The target is a DUF4129 domain-containing protein from Thermus tengchongensis: MPSPEAHRTRALRDAGLAEGLAREAPEWATVLLAHAAHHLLLGWTFARAGEDPFPESYEAAYRRMKQAGVPRRARKIHRELTRLAWKARYLCPSEEEAKALHQQAQALWEEPLGVLPPP

The starting nanobody, numbered sequentially along its chain: QVQLQESGGGLVQAGGSLRLSCAASGRLFRKLSFGWFRQAPGKEREFVATIYWNGDKTYYTDSVKGRFTISRDNAKNTVYLQMNSLKPDDTAVYYCAATLAWTVDPSRPTSWDYWGQGTQVTVSS

A model of the two together, with the target as the first chain:
Amino acid sequence: MPSPEAHRTRALRDAGLAEGLAREAPEWATVLLAHAAHHLLLGWTFARAGEDPFPESYEAAYRRMKQAGVPRRARKIHRELTRLAWKARYLCPSEEEAKALHQQAQALWEEPLGVLPPP
Amino acid sequence: QVQLQESGGGLVQAGGSLRLSCAASGRLFRKLSFGWFRQAPGKEREFVATIYWNGDKTYYTDSVKGRFTISRDNAKNTVYLQMNSLKPDDTAVYYCAATLAWTVDPSRPTSWDYWGQGTQVTVSS
């Protein structure tokens, strides 16, 4: 099982990749920002509440985050980024639509993910 | 991606004060948690203090509580360690460390992704 720190390191890597793709492929930068937020919150969740059993779906991960005490604002950001990433991945956005999705995702990513106490 | 540069070290007499600075480069400053570590000759690098990325939570090792204060200035992309009532046992190279958002155990050096080169603090009796 990946450690909580491994998830955080992956979040950092995904956010860096998103920055590099933002101009060329804003729809994929959007997906990467959603993954970055997912890994940050999942790593925090596992540090606080353990990593077993590993959640098998996004909904299971979301429940574990809520049960572990991830603040509501952070969970809302996570859910909204996931929604933007789903649109980016599956709705075949135009170039302008993809840029707009990415701008929304970037703004959410730049917010503090709520107040996350030490796990 | 993130580079850290410490400054403010030097020689000071016991009972004196120093303020260390850690300047951070890059766009990620406001998403980073920061820590200070120190390493005396022949010893392992030891945790001193941490400040979380959301700015309100700090933690200190017991030997510095009440004497040292960690703070951050988001406008200047800088983290500070105010060190008061310095003792000879505080003599060490002080390192700034950073990681994205949170850390599981801030006392462990392996919990931190970025490190500065260090600044020497020497406290004479």

Every structure and outcome here is a computed prediction, and none has been measured in an experiment.

## Position 99

We begin in the binder's CDR3 with Thr99Trp, which is predicted to strengthen binding. The starting design cannot be placed reliably on the target, whereas this variant can. Trp99 itself only grazes the target's Arg8, so its contacts hardly explain the gain. This variant becomes our reference, the best design so far.

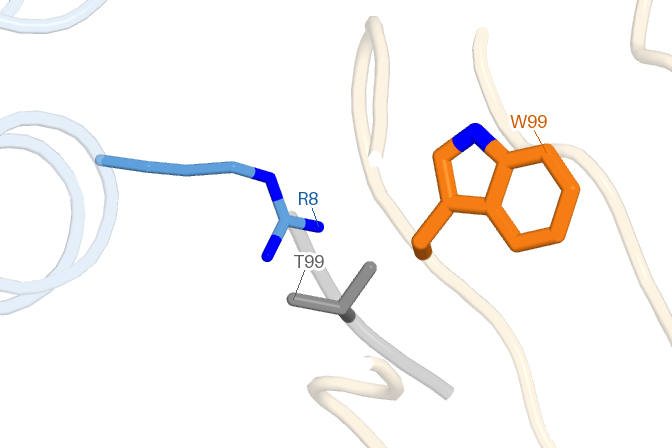
Thr99Trp beside the target's Arg8, with the old side chain in gray, the new one in orange and target residues in blue. Only one of the repeated predictions is pictured each time, with dashes for its possible hydrogen bonds; only those that persist from model to model count as bonds in the text.

## Position 28

Leu28Thr, in CDR1, ranks lower. Leu28 has no persistent contact with the target, yet with the smaller, more polar threonine the model no longer settles on a binding arrangement. No lost contact accounts for this, and we keep the reference.

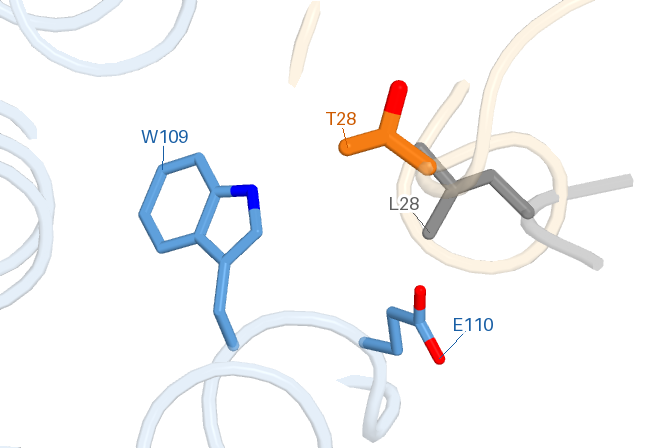
Leu28Thr with the target's Trp109 and Glu110.

## Position 30

Also in CDR1, Arg30Gly leaves predicted binding about the same. Neither residue engages the target consistently, which may be why removing a whole charged side chain matters so little here. Arg30 stays.

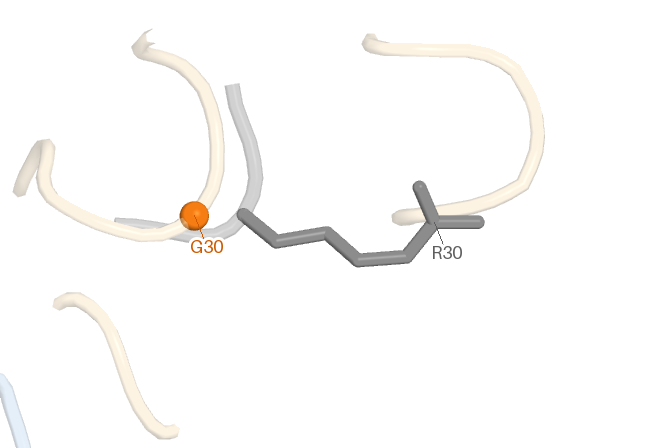
Arg30Gly, with no target residue near enough to draw.

## Position 113

The CDR3 replacement Asp113Ser is strongly disfavored by the calculation. The binder's Asp113 forms a salt bridge with the target's Arg8 and rests against Leu12. Serine is shorter and uncharged, and the variant has no dependable placement. We can infer that Arg8 needs its acidic partner, and we retain the aspartate.

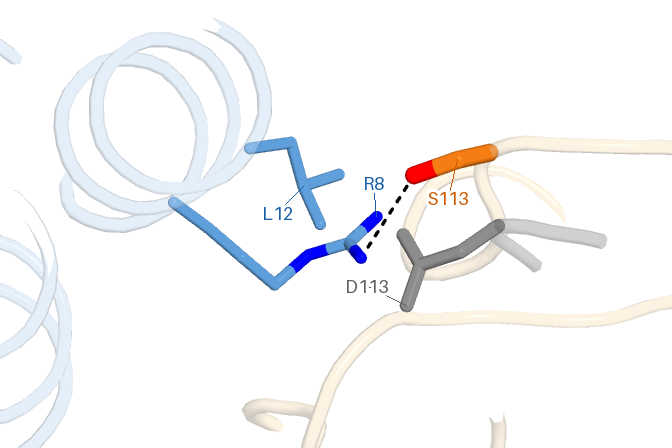
Asp113Ser with the target's Arg8 and Leu12.

## Positions 52, 102 and 113

Now we combine Tyr52Ser in CDR2 with Trp102Tyr and Asp113Gly in CDR3, and the variant ranks far lower. In the reference, Tyr52 lies against the target's Pro118. Trp102 nestles among the target's Pro4, Arg8, Leu40, Gly43, Trp44, Leu116 and Pro119, and hydrogen bonds to Leu40's backbone, while its own backbone bonds to Arg8.

All three side chains shrink, Asp113's charge disappears, and the model cannot dock the result convincingly. We cannot single out one cause, and none of these replacements is kept.

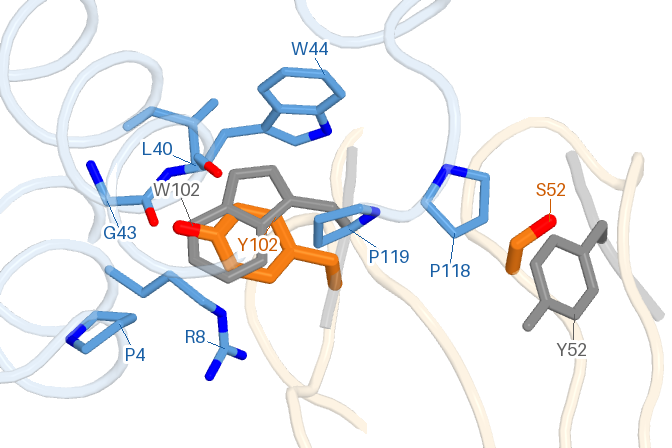
Trp102Tyr and Tyr52Ser with the target's Pro4, Arg8, Leu40, Gly43, Trp44, Pro118 and Pro119.

## Position 99 again

Trp99Leu, in CDR3, is predicted to strengthen binding greatly. Like tryptophan, leucine merely brushes the target's Arg8, and the differences appear elsewhere. The binder's Leu100 now packs against the target's Ala11 and Leu40. Its Trp53 trades contact with Gly114, including a hydrogen bond, for packing on Leu116, and its Lys31 leaves the target's Leu113.

Perhaps a medium-sized hydrophobic residue seats the loop better than either small threonine or bulky tryptophan. This is our new reference.

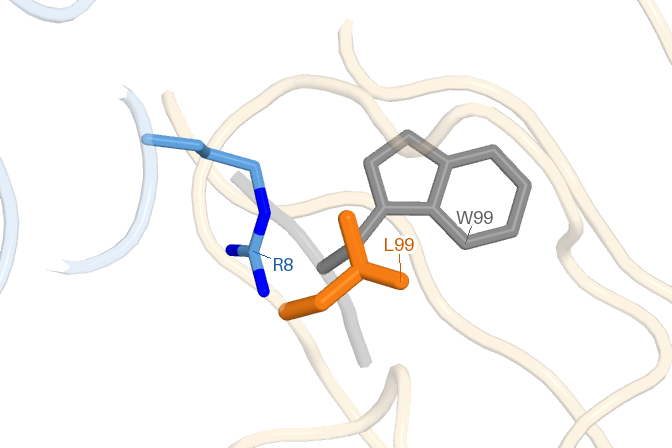
Trp99Leu beside the target's Arg8.

## Positions 31, 99 and 101

With Lys31Asn in CDR1, plus Leu99Met and Ala101Arg in CDR3, predicted binding weakens sharply. In the reference, Lys31 packs on the target's Trp109 and hydrogen bonds to the backbone of Trp109 and Glu111. Leu99 skims Arg8, and Ala101 sits against Leu40.

The variant's placement is uncertain. Asparagine may be too short for lysine's bonds, or arginine too large and charged beside Leu40, but these effects cannot be separated from each other or from methionine's. The reference stands.

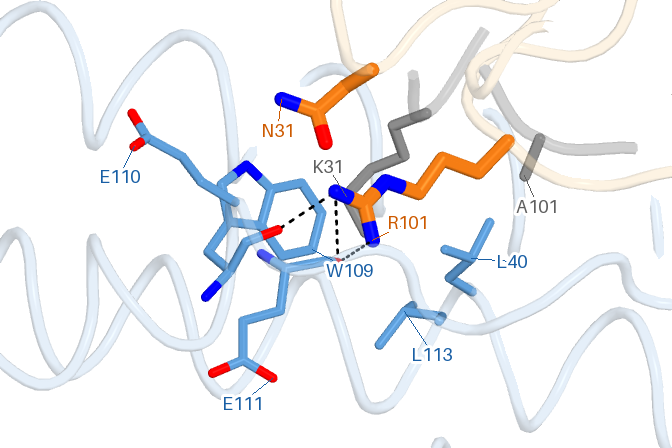
Ala101Arg and Lys31Asn with the target's Leu40, Trp109, Glu110, Glu111 and Leu113.

## Positions 52, 54 and 102

Next come Tyr52Val and Asn54Thr in CDR2, with Trp102Leu in CDR3, a combination the calculation heavily disfavors. Tyr52 ordinarily covers the target's Pro118, Asn54 touches Val115, and Trp102 fills the site around Gly43 and Trp44. No reliable complex emerges after the change. Leucine lacks tryptophan's broad ring and hydrogen bond donor, a plausible cause, though the CDR2 replacements may contribute. We discard all three.

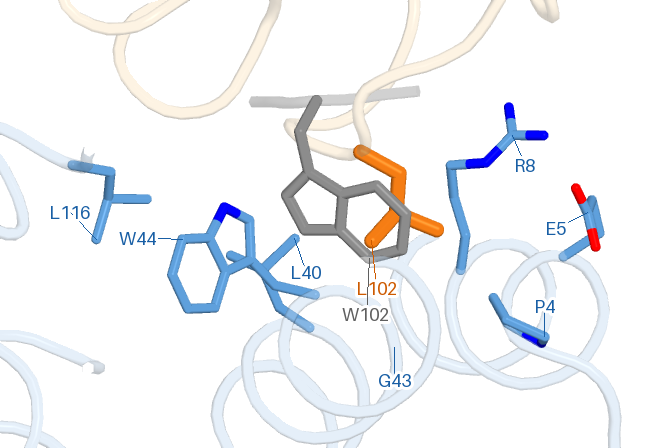
Trp102Leu with the target's Pro4, Glu5, Arg8, Leu40, Gly43, Trp44 and Leu116.

## Positions 28, 31 and 57

Leu28Thr and Lys31Ile in CDR1, together with Lys57Ser in CDR2, rank higher. Ile31 gives up lysine's contacts with the target's Trp109 and Glu111, packs on Glu110 and Leu113, and bonds to Glu110 through its own backbone. Thr28 loses leucine's faint touch on Trp109 and Glu110, while Ser57, like the lysine, just reaches Pro118.

Nearby, the binder's Phe29 gains packing on Leu12 and Trp109, and Arg27 meets the target's Glu19 as Gln1 lets go of it. Isoleucine seems well suited to the target's Leu113, but the credit belongs to the group. All three enter the reference, including Leu28Thr, which was disfavored alone in an earlier background.

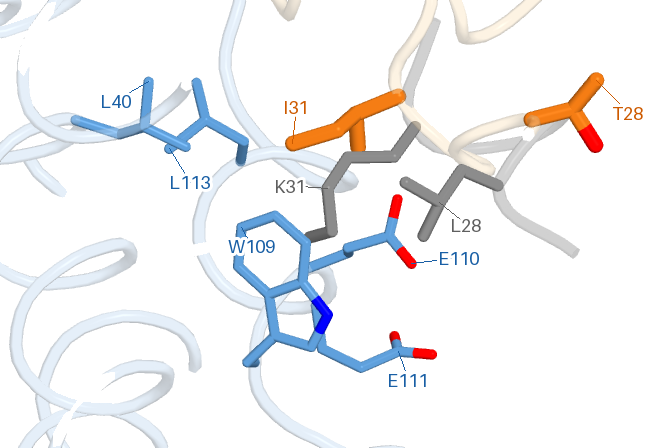
Lys31Ile and Leu28Thr with the target's Leu40, Trp109, Glu110, Glu111 and Leu113.

## Position 29

Phe29Trp, in CDR1, is predicted to weaken binding. Phenylalanine lies against the target's Leu12 and Trp109, while tryptophan meets Ala15 instead, and the binder shifts. Its Trp53 and Ala101 gain bonds to Gly114 and Arg8, respectively, but Arg30, by now part of the interface, loses hydrogen bonds to Ala107 and Glu110 and its salt bridge with Glu110. The larger ring probably does not fit the same spot, so Phe29 remains.

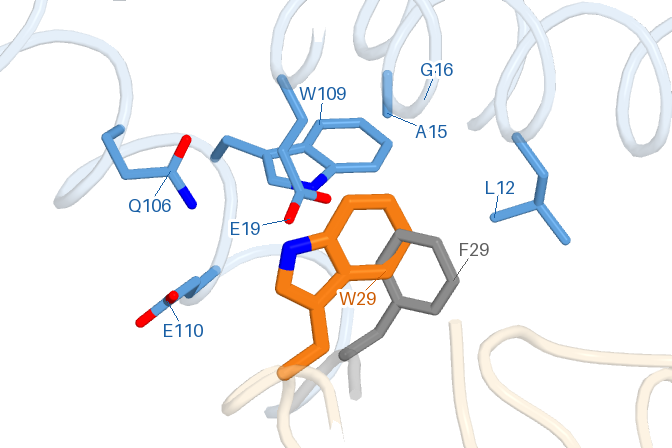
Phe29Trp with the target's Leu12, Ala15, Gly16, Glu19, Gln106, Trp109 and Glu110.

## Position 53

The calculation is essentially indifferent to Trp53Asn, in CDR2. Tryptophan packs on the target's Leu113 and hydrogen bonds to its backbone, whereas asparagine touches Gly114. The binder's Leu100 and Tyr114 pick up packing on Trp109 and Leu12, respectively, as Phe29 loses both and Arg27 loses its salt bridge with Glu19. These exchanges may roughly cancel, and the reference is unchanged.

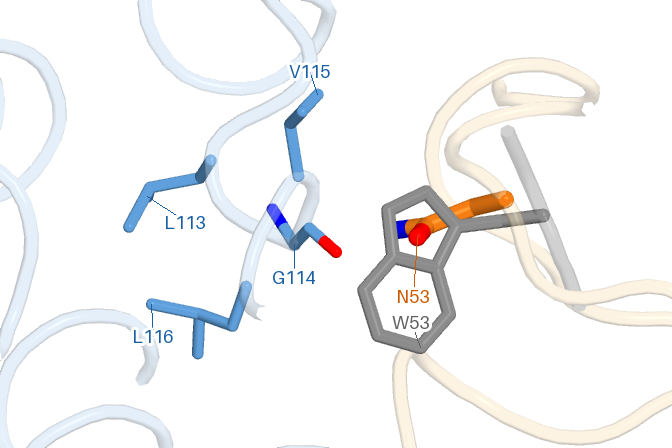
Trp53Asn with the target's Leu113, Gly114, Val115 and Leu116.

## Position 29 again

Back in CDR1, Phe29Ser ranks below the reference. Serine cannot reproduce the ring's packing on the target's Leu12 and Trp109, and only grazes Glu110. The binder moves again: Ala101 gains a backbone bond to Arg8, and Arg30 swaps its bonds to Ala107 and Glu110 for contact with Trp109. Since both larger and smaller residues disturb Arg30, phenylalanine may help hold this loop in position. We keep it.

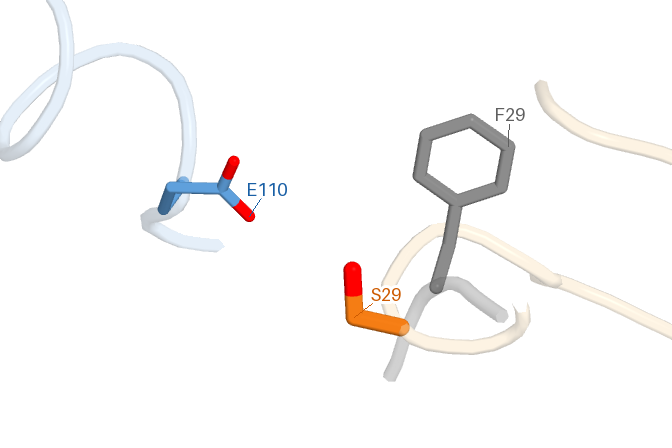
Phe29Ser with the target's Glu110, the old binder overlaid on the new pose.

## Positions 31, 103 and 113

Combining Ile31Asn in CDR1 with Thr103Tyr and Asp113Trp in CDR3 is predicted to weaken binding severely. The replacements remove Ile31's hydrophobic surface beside the target's Leu113, put a bulky ring where Thr103 hydrogen bonds to Glu5, and take away the charge that pairs with Arg8. The model finds no trustworthy arrangement. That echoes Asp113Ser, although any of the three could contribute, and none is carried forward.

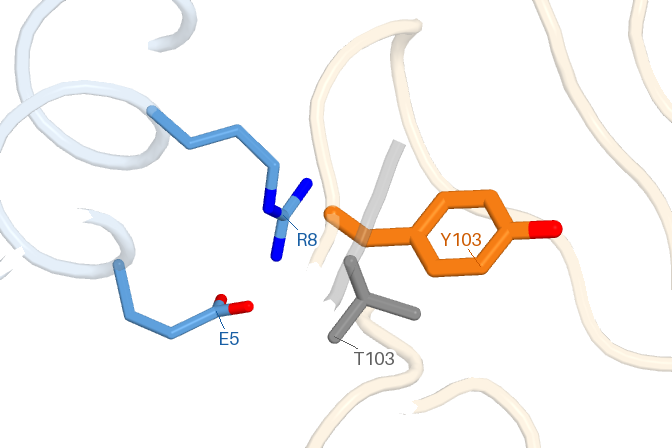
Thr103Tyr with the target's Glu5 and Arg8, the variant overlaid on the reference's pose.

## Position 100

Leu100Arg, in CDR3, ranks much lower. Arginine preserves the backbone hydrogen bond to the target's Arg8 and the packing on Leu12, but loses Ala11 and Leu40. The binder's Val104 gains contact with Glu5, while Arg27 parts from Glu19 and Phe29 from Leu12. A positive charge likely suits this hydrophobic patch poorly, especially so near Arg8. Leucine stays.

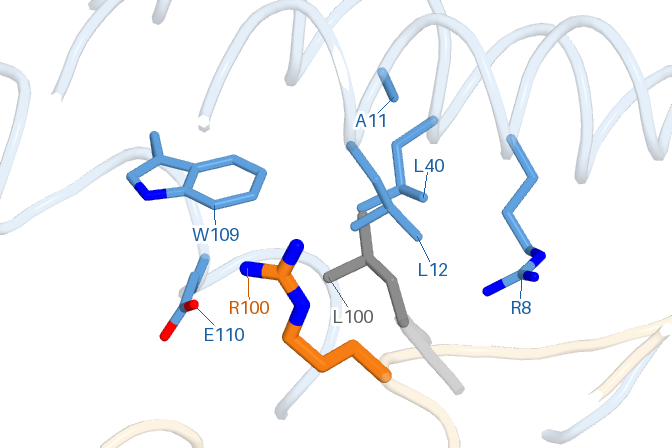
Leu100Arg with the target's Arg8, Ala11, Leu12, Leu40, Trp109 and Glu110.

## Position 102

The calculation strongly disfavors Trp102Val, in CDR3. Tryptophan spans the target's Pro4, Arg8, Gly43, Trp44 and Pro119 and hydrogen bonds to the backbone of Leu40. Valine has neither the reach nor a side-chain donor, and the variant cannot be positioned with confidence. Because this replacement comes alone, it points to Trp102 as an anchor, and we retain it.

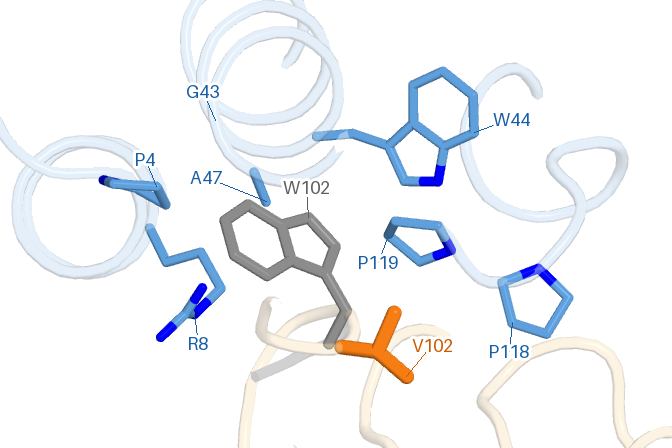
Trp102Val with the target's Pro4, Arg8, Gly43, Trp44, Ala47, Pro118 and Pro119.

## What the predictions favor

The best design overall carries Leu28Thr, Lys31Ile, Lys57Ser and Thr99Leu. It ranks far above the start, and its predicted interface is moderately confident.

Its sequence is: QVQLQESGGGLVQAGGSLRLSCAASGRTFRILSFGWFRQAPGKEREFVATIYWNGDSTYYTDSVKGRFTISRDNAKNTVYLQMNSLKPDDTAVYYCAALLAWTVDPSRPTSWDYWGQGTQVTVSS

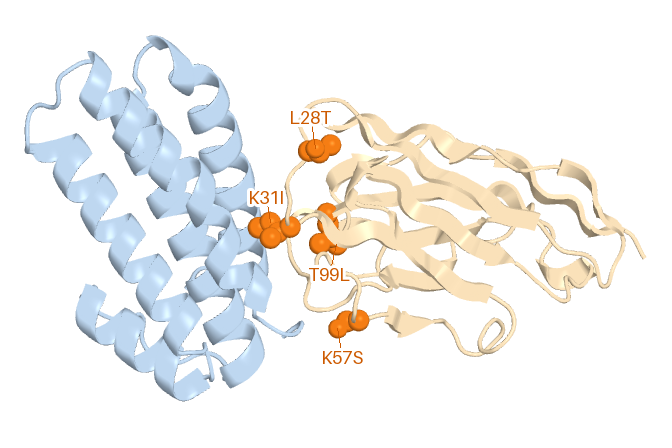
The whole final complex, with the target in pale blue, the binder in pale orange and side chains that differ from the start as orange spheres.

The predictions favor a CDR3 fitted closely to the target's helices. They call for tryptophan at binder position 102, beside Gly43 and Trp44, hydrophobic leucine at 100, against Ala11, Leu12 and Leu40, and acidic aspartate at 113, paired with Arg8. Leucine is also preferred at 99, apparently for its effect on neighboring residues.

In CDR1, they favor phenylalanine at 29, against the target's Leu12 and Trp109. Ile31 packs on the target's Leu113, and Arg27 and Arg30 pair with its glutamates, though their individual value in this design is untested. In CDR2, Tyr52 covers Pro118 and is never changed alone, while position 53 accepts asparagine as well as tryptophan.

The changes to avoid, according to the calculation, are shrinking the binder's Trp102, removing the charge of Asp113, putting arginine at 100, and making Phe29 either bulkier or small and polar.